Scientist: A phenylalanine sits in a loop of this target, a head-tail adaptor protein from Bacillota, beside a stretch of largely nonpolar strand residues. Facing it is a helical minibinder of 82 residues.

The target sequence is MFVANIVPGQGFQEIQIKTKSTAKSDAGRVVNEGYKLTTKTFWGIVAEASQREKEEWKQNQHPITHTVVQYGAGVKAKATDYLVLPDGRRFYVQGVDNAGSLNVSMLYYVEERFDIK

The starting binder is SPPPLSEEEYQRLRNIAISAFLYIILLVVQKGELTEEDKRKARRLYNAGQEAIDILRRYGVDTEELRLLEMALEAWYRKYFQ

Predicted structure:
């Protein structure tokens, strides 16, 4: 078996989506936080954004700190959503790109935020 | 035929293939110009991902997910690193 430890670290993880109050819960309740944690998750990796990526997004007034690559495209986040990692780190979605046209990956350009969870 | 894969072995192989795919995408989208080191890294990722898929097939795992993953992995690798 040729399954070596050549794949980088512990980047591959389950990521949750929080979205703005315009989305009601299934029960119709309004969440006081302004953001609602959804049942939508995806698996993906989070990487620090390259300098080139940071400069491009800064020029458009949408600063980023990280790039997130999603496995699959069955659930999708949108700009203004938050992505939440299992360790509690939160990332505000500045932009979304469909990585290729095969419906097998999504890209999120995000800024880590340290304010209220 | 070989004995069935355990769930743990199945998930490990699947995660290797998925991770190889995602990291190849990351190399492409974060770099404006791909270095020779990037190409060597992409080759190693591609080989690992493809081998994991091949092993899964030898154990009788032939799902739509794996077919799509293999096609996507090859498409990204071929377009940017071949």
């Amino acid at each position: 078996m040729f399954v070596a430890n050549i794949v980088p670290g512990q980047g591959f993880q389950e990521i949750q989506i929080k979205t703005k109050s315009t989305a009601k819960s299934d029960a119709g309740r309004v969440v006081n936080e302004g953001y609602k944690l959804t049942t939508k998750t995806f698996w993906g990796i989070v990487a620090e954004a390259s300098q080139r990526e940071k400069e491009e997004w800064k020029q458009n007034q949408h600063p980023i700190t990280h790039t997130v690559v999603q496995y699959g495209a069955g659930v999708k986040a949108k700009a203004t959503d938050y992505l939440v990692l299992p360790d509690g780190r939160r990332f505000y979605v500045q932009g979304v790109d469909n990585a290729g046209s095969l419906n097998v990956s999504m890209l999120y350009y995000v800024e880590e935020r340290f304010d209220i969870k | 035929s070989p004995p069935p894969l355990s769930e743990e072995e199945y998930q490990r192989l699947r995660n290797i293939a998925i991770s190889a795919f995602l990291y190849i995408i990351l190399l492409v989208v974060q770099k404006g110009e791909l270095t020779e080191e990037d190409k060597r890294k992409a080759r190693r990722l591609y080989n690992a991902g493809q081998e994991a898929i091949d092993i899964l097939r030898r154990y009788g795992v032939d799902t739509e997910e794996l077919r799509l993953l293999e096609m996507a992995l090859e498409a990204w690798y071929r377009k940017y690193f071949q």

How do they meet?

Colleague: Mostly through the binder's first helix, which runs from that phenylalanine, F12, across the target's I45, V69 and Y71 to its R52 and E53. The binder's third helix also reaches Y71 and A99. Every structure and binding outcome here comes from computation rather than experiment.

Scientist: What happens with the binder substitutions I16V+A48F?

Colleague: Predicted affinity is much lower, so the starting design stays. V16 in the first helix and F48 in the second both reach the target's A4, and F48 also meets I6, but the binder's F21 loses the target's Y71. Added bulk at the edge may shift the binder away from a more useful contact.

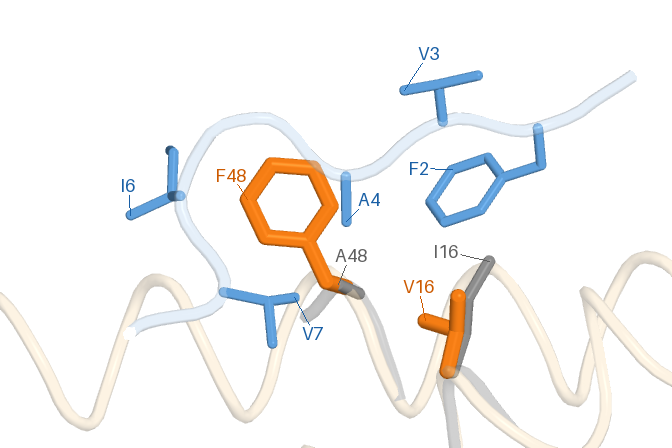
I16V+A48F near the target's F2, V3, A4 and I6, with old side chains gray, new ones orange and target residues blue. Dashes in these pictures mark polar contacts in a single prediction; the text counts only contacts that most of the models share.

Scientist: And L22I+I55V?

Colleague: Computed binding drops sharply, and the binder can no longer be placed reliably. Its L22 lies in the middle of the first helix, against the target's F12, G44, I45, V69 and Y71, while its I55 has no steady contact. Isoleucine branches closer to the backbone and may fit that hollow poorly, though I55V could also disturb the fold.

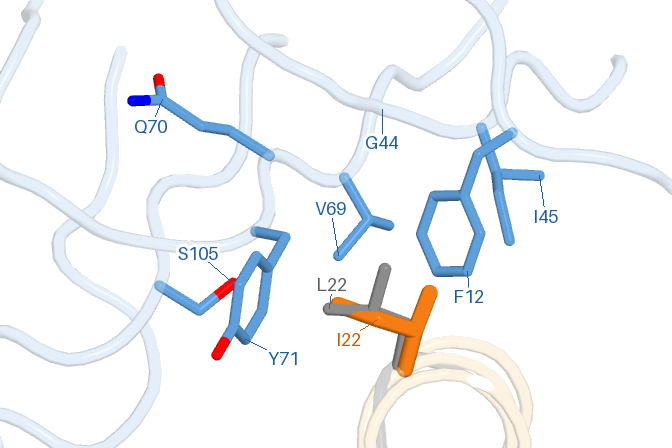
L22I among the target's F12, I45, V69 and Y71.

Scientist: How does N15E+K31S fare?

Colleague: It scores above the start and becomes the best design so far. The binder's E15 rests against the target's F12, as asparagine did, and S31, in the loop after the first helix, only grazes the target's R52, as lysine did. Removing a positive charge near that arginine could help, but the contacts don't explain the gain.

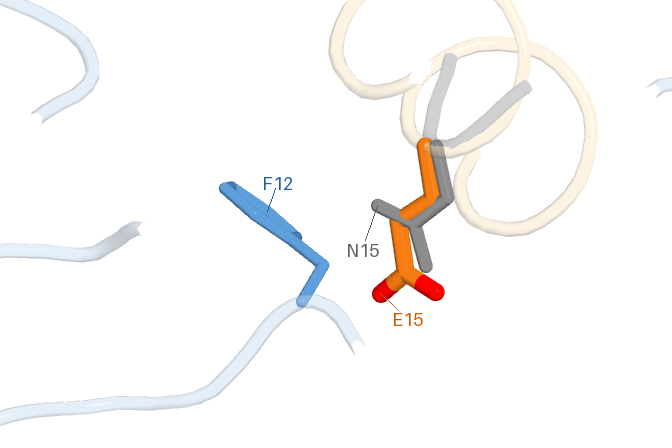
N15E beside the target's F12.

Scientist: With those carried forward, what about F21Y+R44L?

Colleague: Computed binding goes down. The binder's Y21 keeps the target's V104 and S105 and adds a hydrogen bond to S105, but gives up Y71. In the second helix, L44 merely brushes the target's I6, and the binder's I16 loses V3. The new bond apparently doesn't offset the other changes.

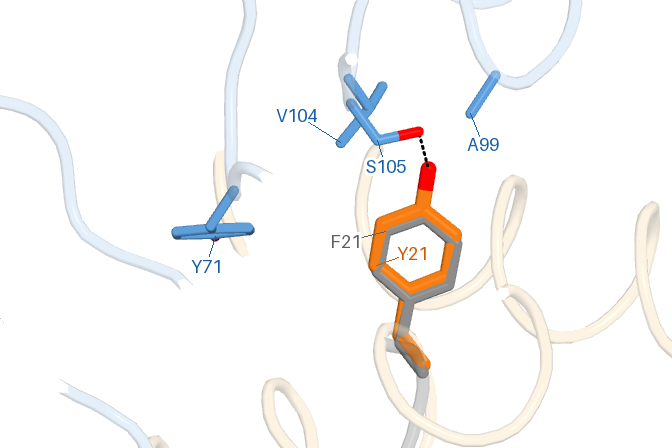
F21Y near the target's Y71, V104 and S105.

Scientist: What about F21Y+Y23R+G32A?

Colleague: Predicted affinity is higher, and all three substitutions enter the best design so far. The binder's Y21 again bonds to the target's S105. R23 keeps the old tyrosine's contact with the target's I45 and its hydrogen bond to the Q10 backbone, though not V7. In the loop, A32 offers the target's R52 a methyl group that glycine lacked. Elsewhere, the binder's I16, I25 and E51 gain the target's P8, L107 and F2, respectively. Since F21Y appears in both a loss and a gain, its partners evidently matter.

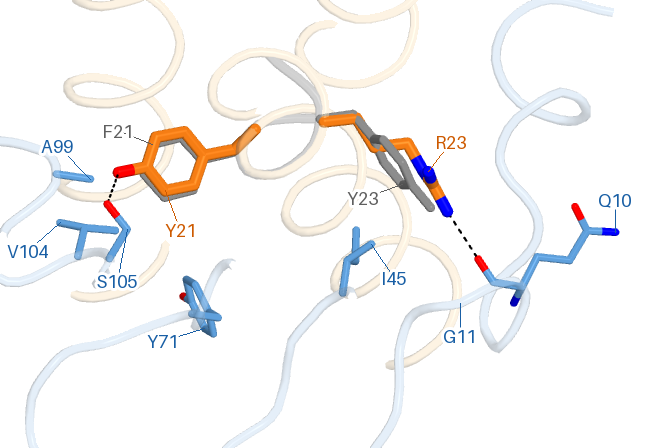
F21Y and Y23R with the target's Q10, I45, V104 and S105.

Scientist: What does E15A+R23A do?

Colleague: It is predicted to be severely damaging, with no dependable binding arrangement. Alanine probably leaves both first-helix positions too short to do their earlier jobs, covering the target's F12 from position 15 and reaching its Q10 and I45 from position 23.

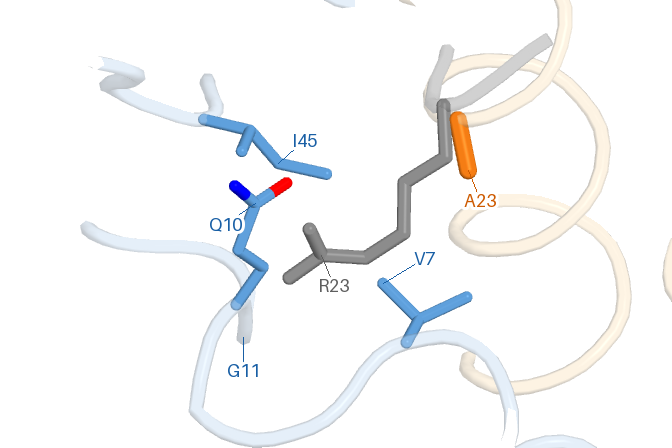
R23A near the target's Q10 and I45.

Scientist: And R23W+L45V?

Colleague: That variant scores far below the best design so far. The binder's W23 still lies against the target's I45 but lacks arginine's bond to the Q10 backbone. In the second helix, the shorter V45 lets go of the target's I6. The binder's I25 and A72 also lose the target's L107 and V104, suggesting a wider shift.

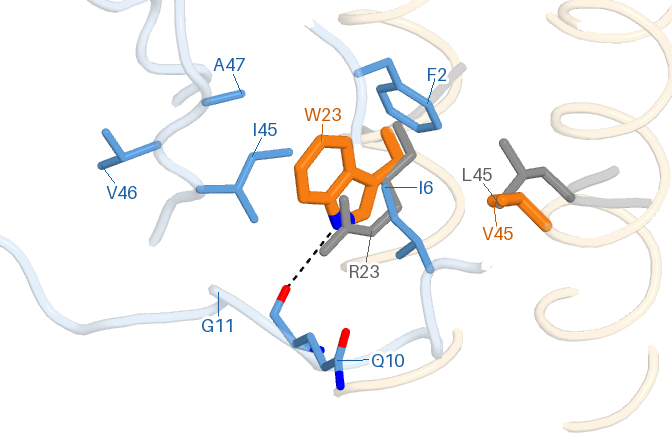
R23W+L45V near the target's I6, Q10 and I45.

Scientist: How about I18F+A32Q?

Colleague: Predicted affinity falls steeply, and the model finds no convincing placement. The binder's I18 sits between the target's F12 and Y71, where another ring may be too bulky. Glutamine at position 32 could also crowd the target's R52, so either substitution may be responsible.

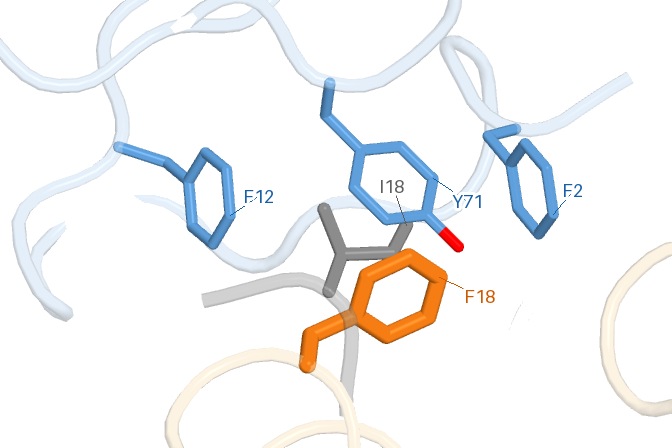
I18F beside the target's F12 and Y71.

Scientist: What comes of S19V+I25V, both in the first helix?

Colleague: Computed binding goes up, making this the best design so far. The binder's S19 only skimmed the target's F12, whereas V19 sets a nonpolar side chain against the ring, a plausible benefit. The smaller V25 keeps the target's L107 but releases V69 and A99. The binder's S31 gains a backbone hydrogen bond to the target's R52, while the binder's I16 and E51 lose their recent contacts.

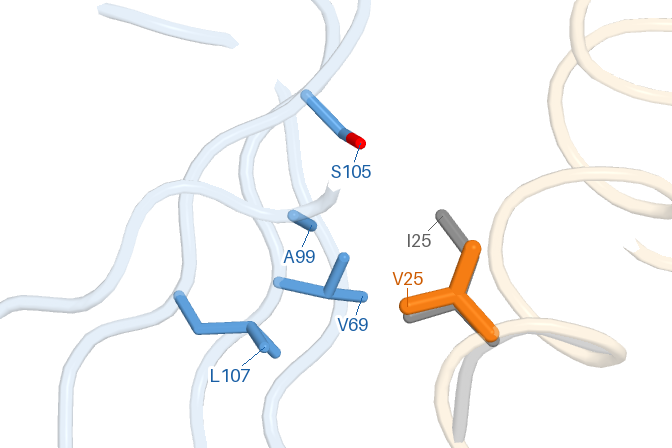
I25V near the target's V69, A99 and L107.

Scientist: Building on that, what about E15R+V19S+A32V?

Colleague: Predicted affinity is lower. The binder's R15 and V32 preserve contact with the target's F12 and R52, respectively, but S19 again hardly reaches F12. The binder's R44 picks up the target's I6, while its V25 loses L107 and its S31 loses the bond to R52. This fits a preference for valine at position 19 without isolating it.

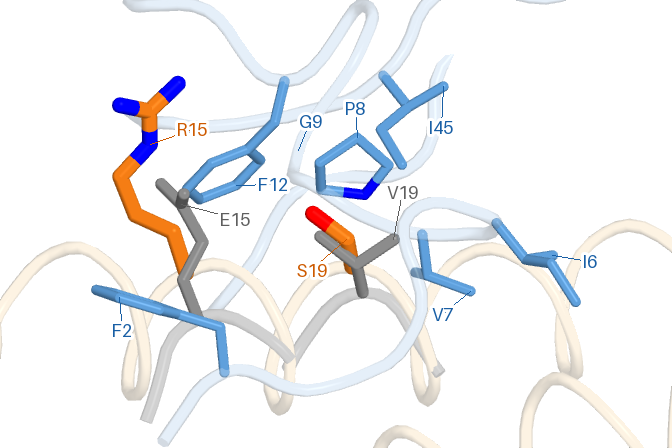
E15R and V19S around the target's G9, F12 and I45.

Scientist: And A20R+W76F?

Colleague: The pair scores below the best design so far. Binder position 20 has no steady target contact with either side chain. In the third helix, W76 leans on the target's A99, which the smaller phenylalanine scarcely reaches, so ring size may matter. The binder's V25 also loses the target's L107, although its I16 gains I6.

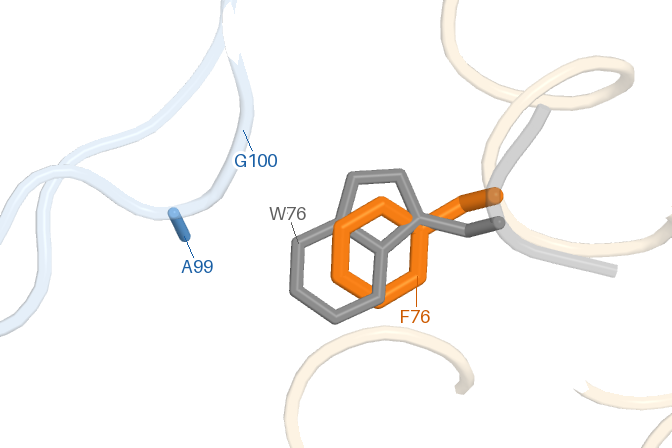
W76F beside the target's A99 and G100.

Scientist: What is the outcome for V19F+L22V+L69V?

Colleague: Computed binding goes down a long way, and the binder's position becomes uncertain. Its F19 may crowd the target's F12, while V22 probably underfills the space beside the target's I45, V69 and Y71. The binder's L69, in the third helix, had only glancing target contacts, but shortening it might loosen the helical bundle.

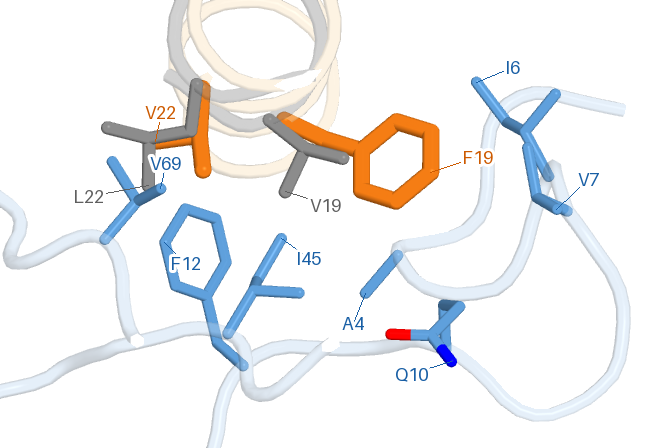
V19F and L22V near the target's F12, I45 and V69.

Scientist: How does E15P+L22M+V29A do?

Colleague: Predicted affinity is far lower. The binder's M22 keeps leucine's neighbors and adds the target's G44, P15 meets the target's P8 and F12, and V25 regains V69. However, A29 lacks valine's backbone hydrogen bond to the target's R52, and the binder's S31 loses its own. Proline may also distort the first helix. Extra contacts need not mean better predicted binding.

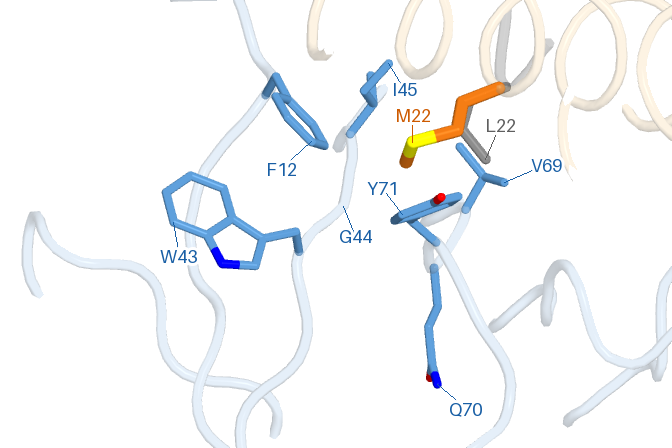
L22M among the target's F12, G44, I45, V69 and Y71.

Scientist: And R12Q+Q30R+R44P?

Colleague: These are predicted to be heavily damaging together. At the end of the first helix, the binder's Q30 hydrogen-bonds to the target's E48, S50 and E53. Arginine keeps E48, forms a salt bridge with E53 and bonds to T67, but loses S50. Nearby, the binder's V25, L26 and V29 lose their links to the target's L107, T67 and R52, respectively, so the longer side chain may displace this end. The binder's Q12 also trades the target's F2 for A4, and P44 could disrupt the second helix.

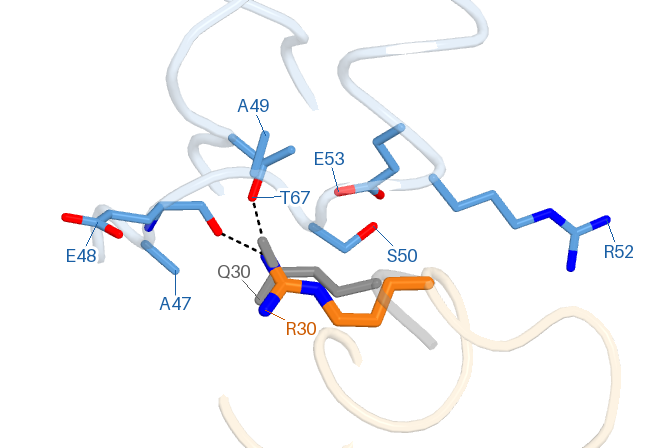
Q30R with the target's E48, S50, E53 and T67.

Scientist: What about E15W+R23E+A72Y?

Colleague: Computed binding plunges, with no trustworthy model of the complex. The binder gets large rings at position 15, against the target's F12, and at position 72, where a small alanine meets the target's V104. Either might crowd the interface. Its E23 also brings a shorter, negative side chain beside the target's nonpolar I45.

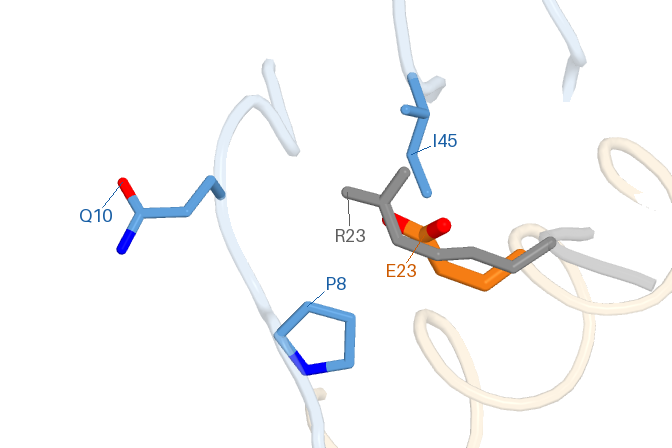
R23E near the target's P8, Q10 and I45.

Scientist: How does A20P+S31E+R44H compare?

Colleague: It scores well below the best design so far. Glutamate might seem to suit the target's R52, but the binder's E31 only brushes it, and serine's backbone hydrogen bond disappears. The binder's V25 loses the target's L107 too. Neither P20 nor H44 holds a target contact, though a mid-helix proline could bend the main binding surface.

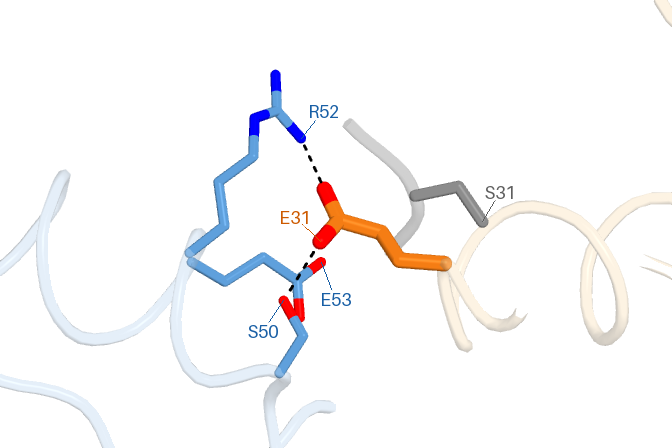
S31E near the target's S50, R52 and E53.

Scientist: And E15D+L68A?

Colleague: Predicted affinity is much lower, and the binder has no reliable placement. Aspartate keeps the charge at position 15 but is shorter and less suited to a helix. The binder's L68 only skims the target's L102 and V104, yet may support the third helix. Either substitution could matter.

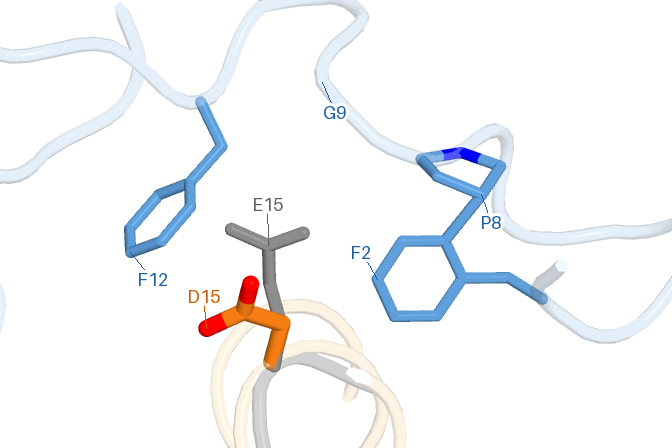
E15D near the target's P8 and F12, with the variant overlaid on the earlier design's pose.

Scientist: What does L22K+E65L give?

Colleague: A large fall in computed binding, again without a credible arrangement. The binder's K22 would put a charge among the target's F12, I45, V69 and Y71. In the third helix, L65 cannot make glutamate's hydrogen bond to Y71. Both plausibly mismatch their surroundings.

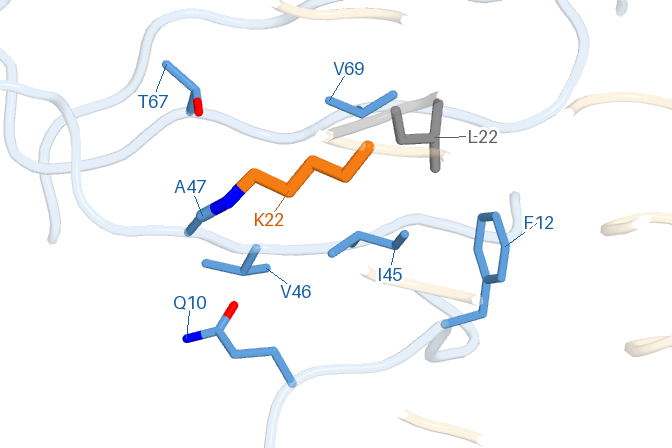
L22K near the target's F12, I45 and V69.

Scientist: Which design comes out best overall?

Colleague: The one carrying N15E+S19V+F21Y+Y23R+I25V+K31S+G32A. It scores far above the start, with a confidently predicted interface.

Its sequence is SPPPLSEEEYQRLREIAIVAYLRIVLLVVQSAELTEEDKRKARRLYNAGQEAIDILRRYGVDTEELRLLEMALEAWYRKYFQ

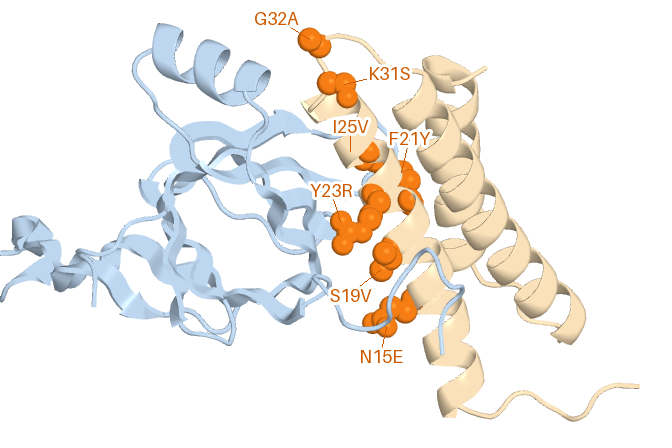
The final complex, with the target pale blue, the binder pale orange and side chains that differ from the start as orange spheres.

Scientist: So what does this target want from a binder?

Colleague: The predictions favor an unbroken helix with medium-sized nonpolar side chains at its center. That means the binder's I18, V19, L22 and L26 over the target's F12, I45, V69 and Y71, with its V25 and V29 against L107. Every variant replacing L22 scores far lower, although each carries other substitutions too.

Around that center, the binder's E15 and R23 lay long polar side chains against the target's F12 and I45, and its Y21 bonds to S105. At the helix end, its Q30 bonds to the target's E48, S50 and E53, while the V29 and S31 backbones and a small A32 engage R52. The third helix offers E65 as a hydrogen-bond partner for the target's Y71, a small A72 for V104 and a broad W76 for A99.

With no substitution tested alone, these preferences remain inferences. The predictions argue against buried charge or extra rings in the center, prolines within helices, and trading the hydrogen bonds around the target's S50 and R52 for charge pairing alone.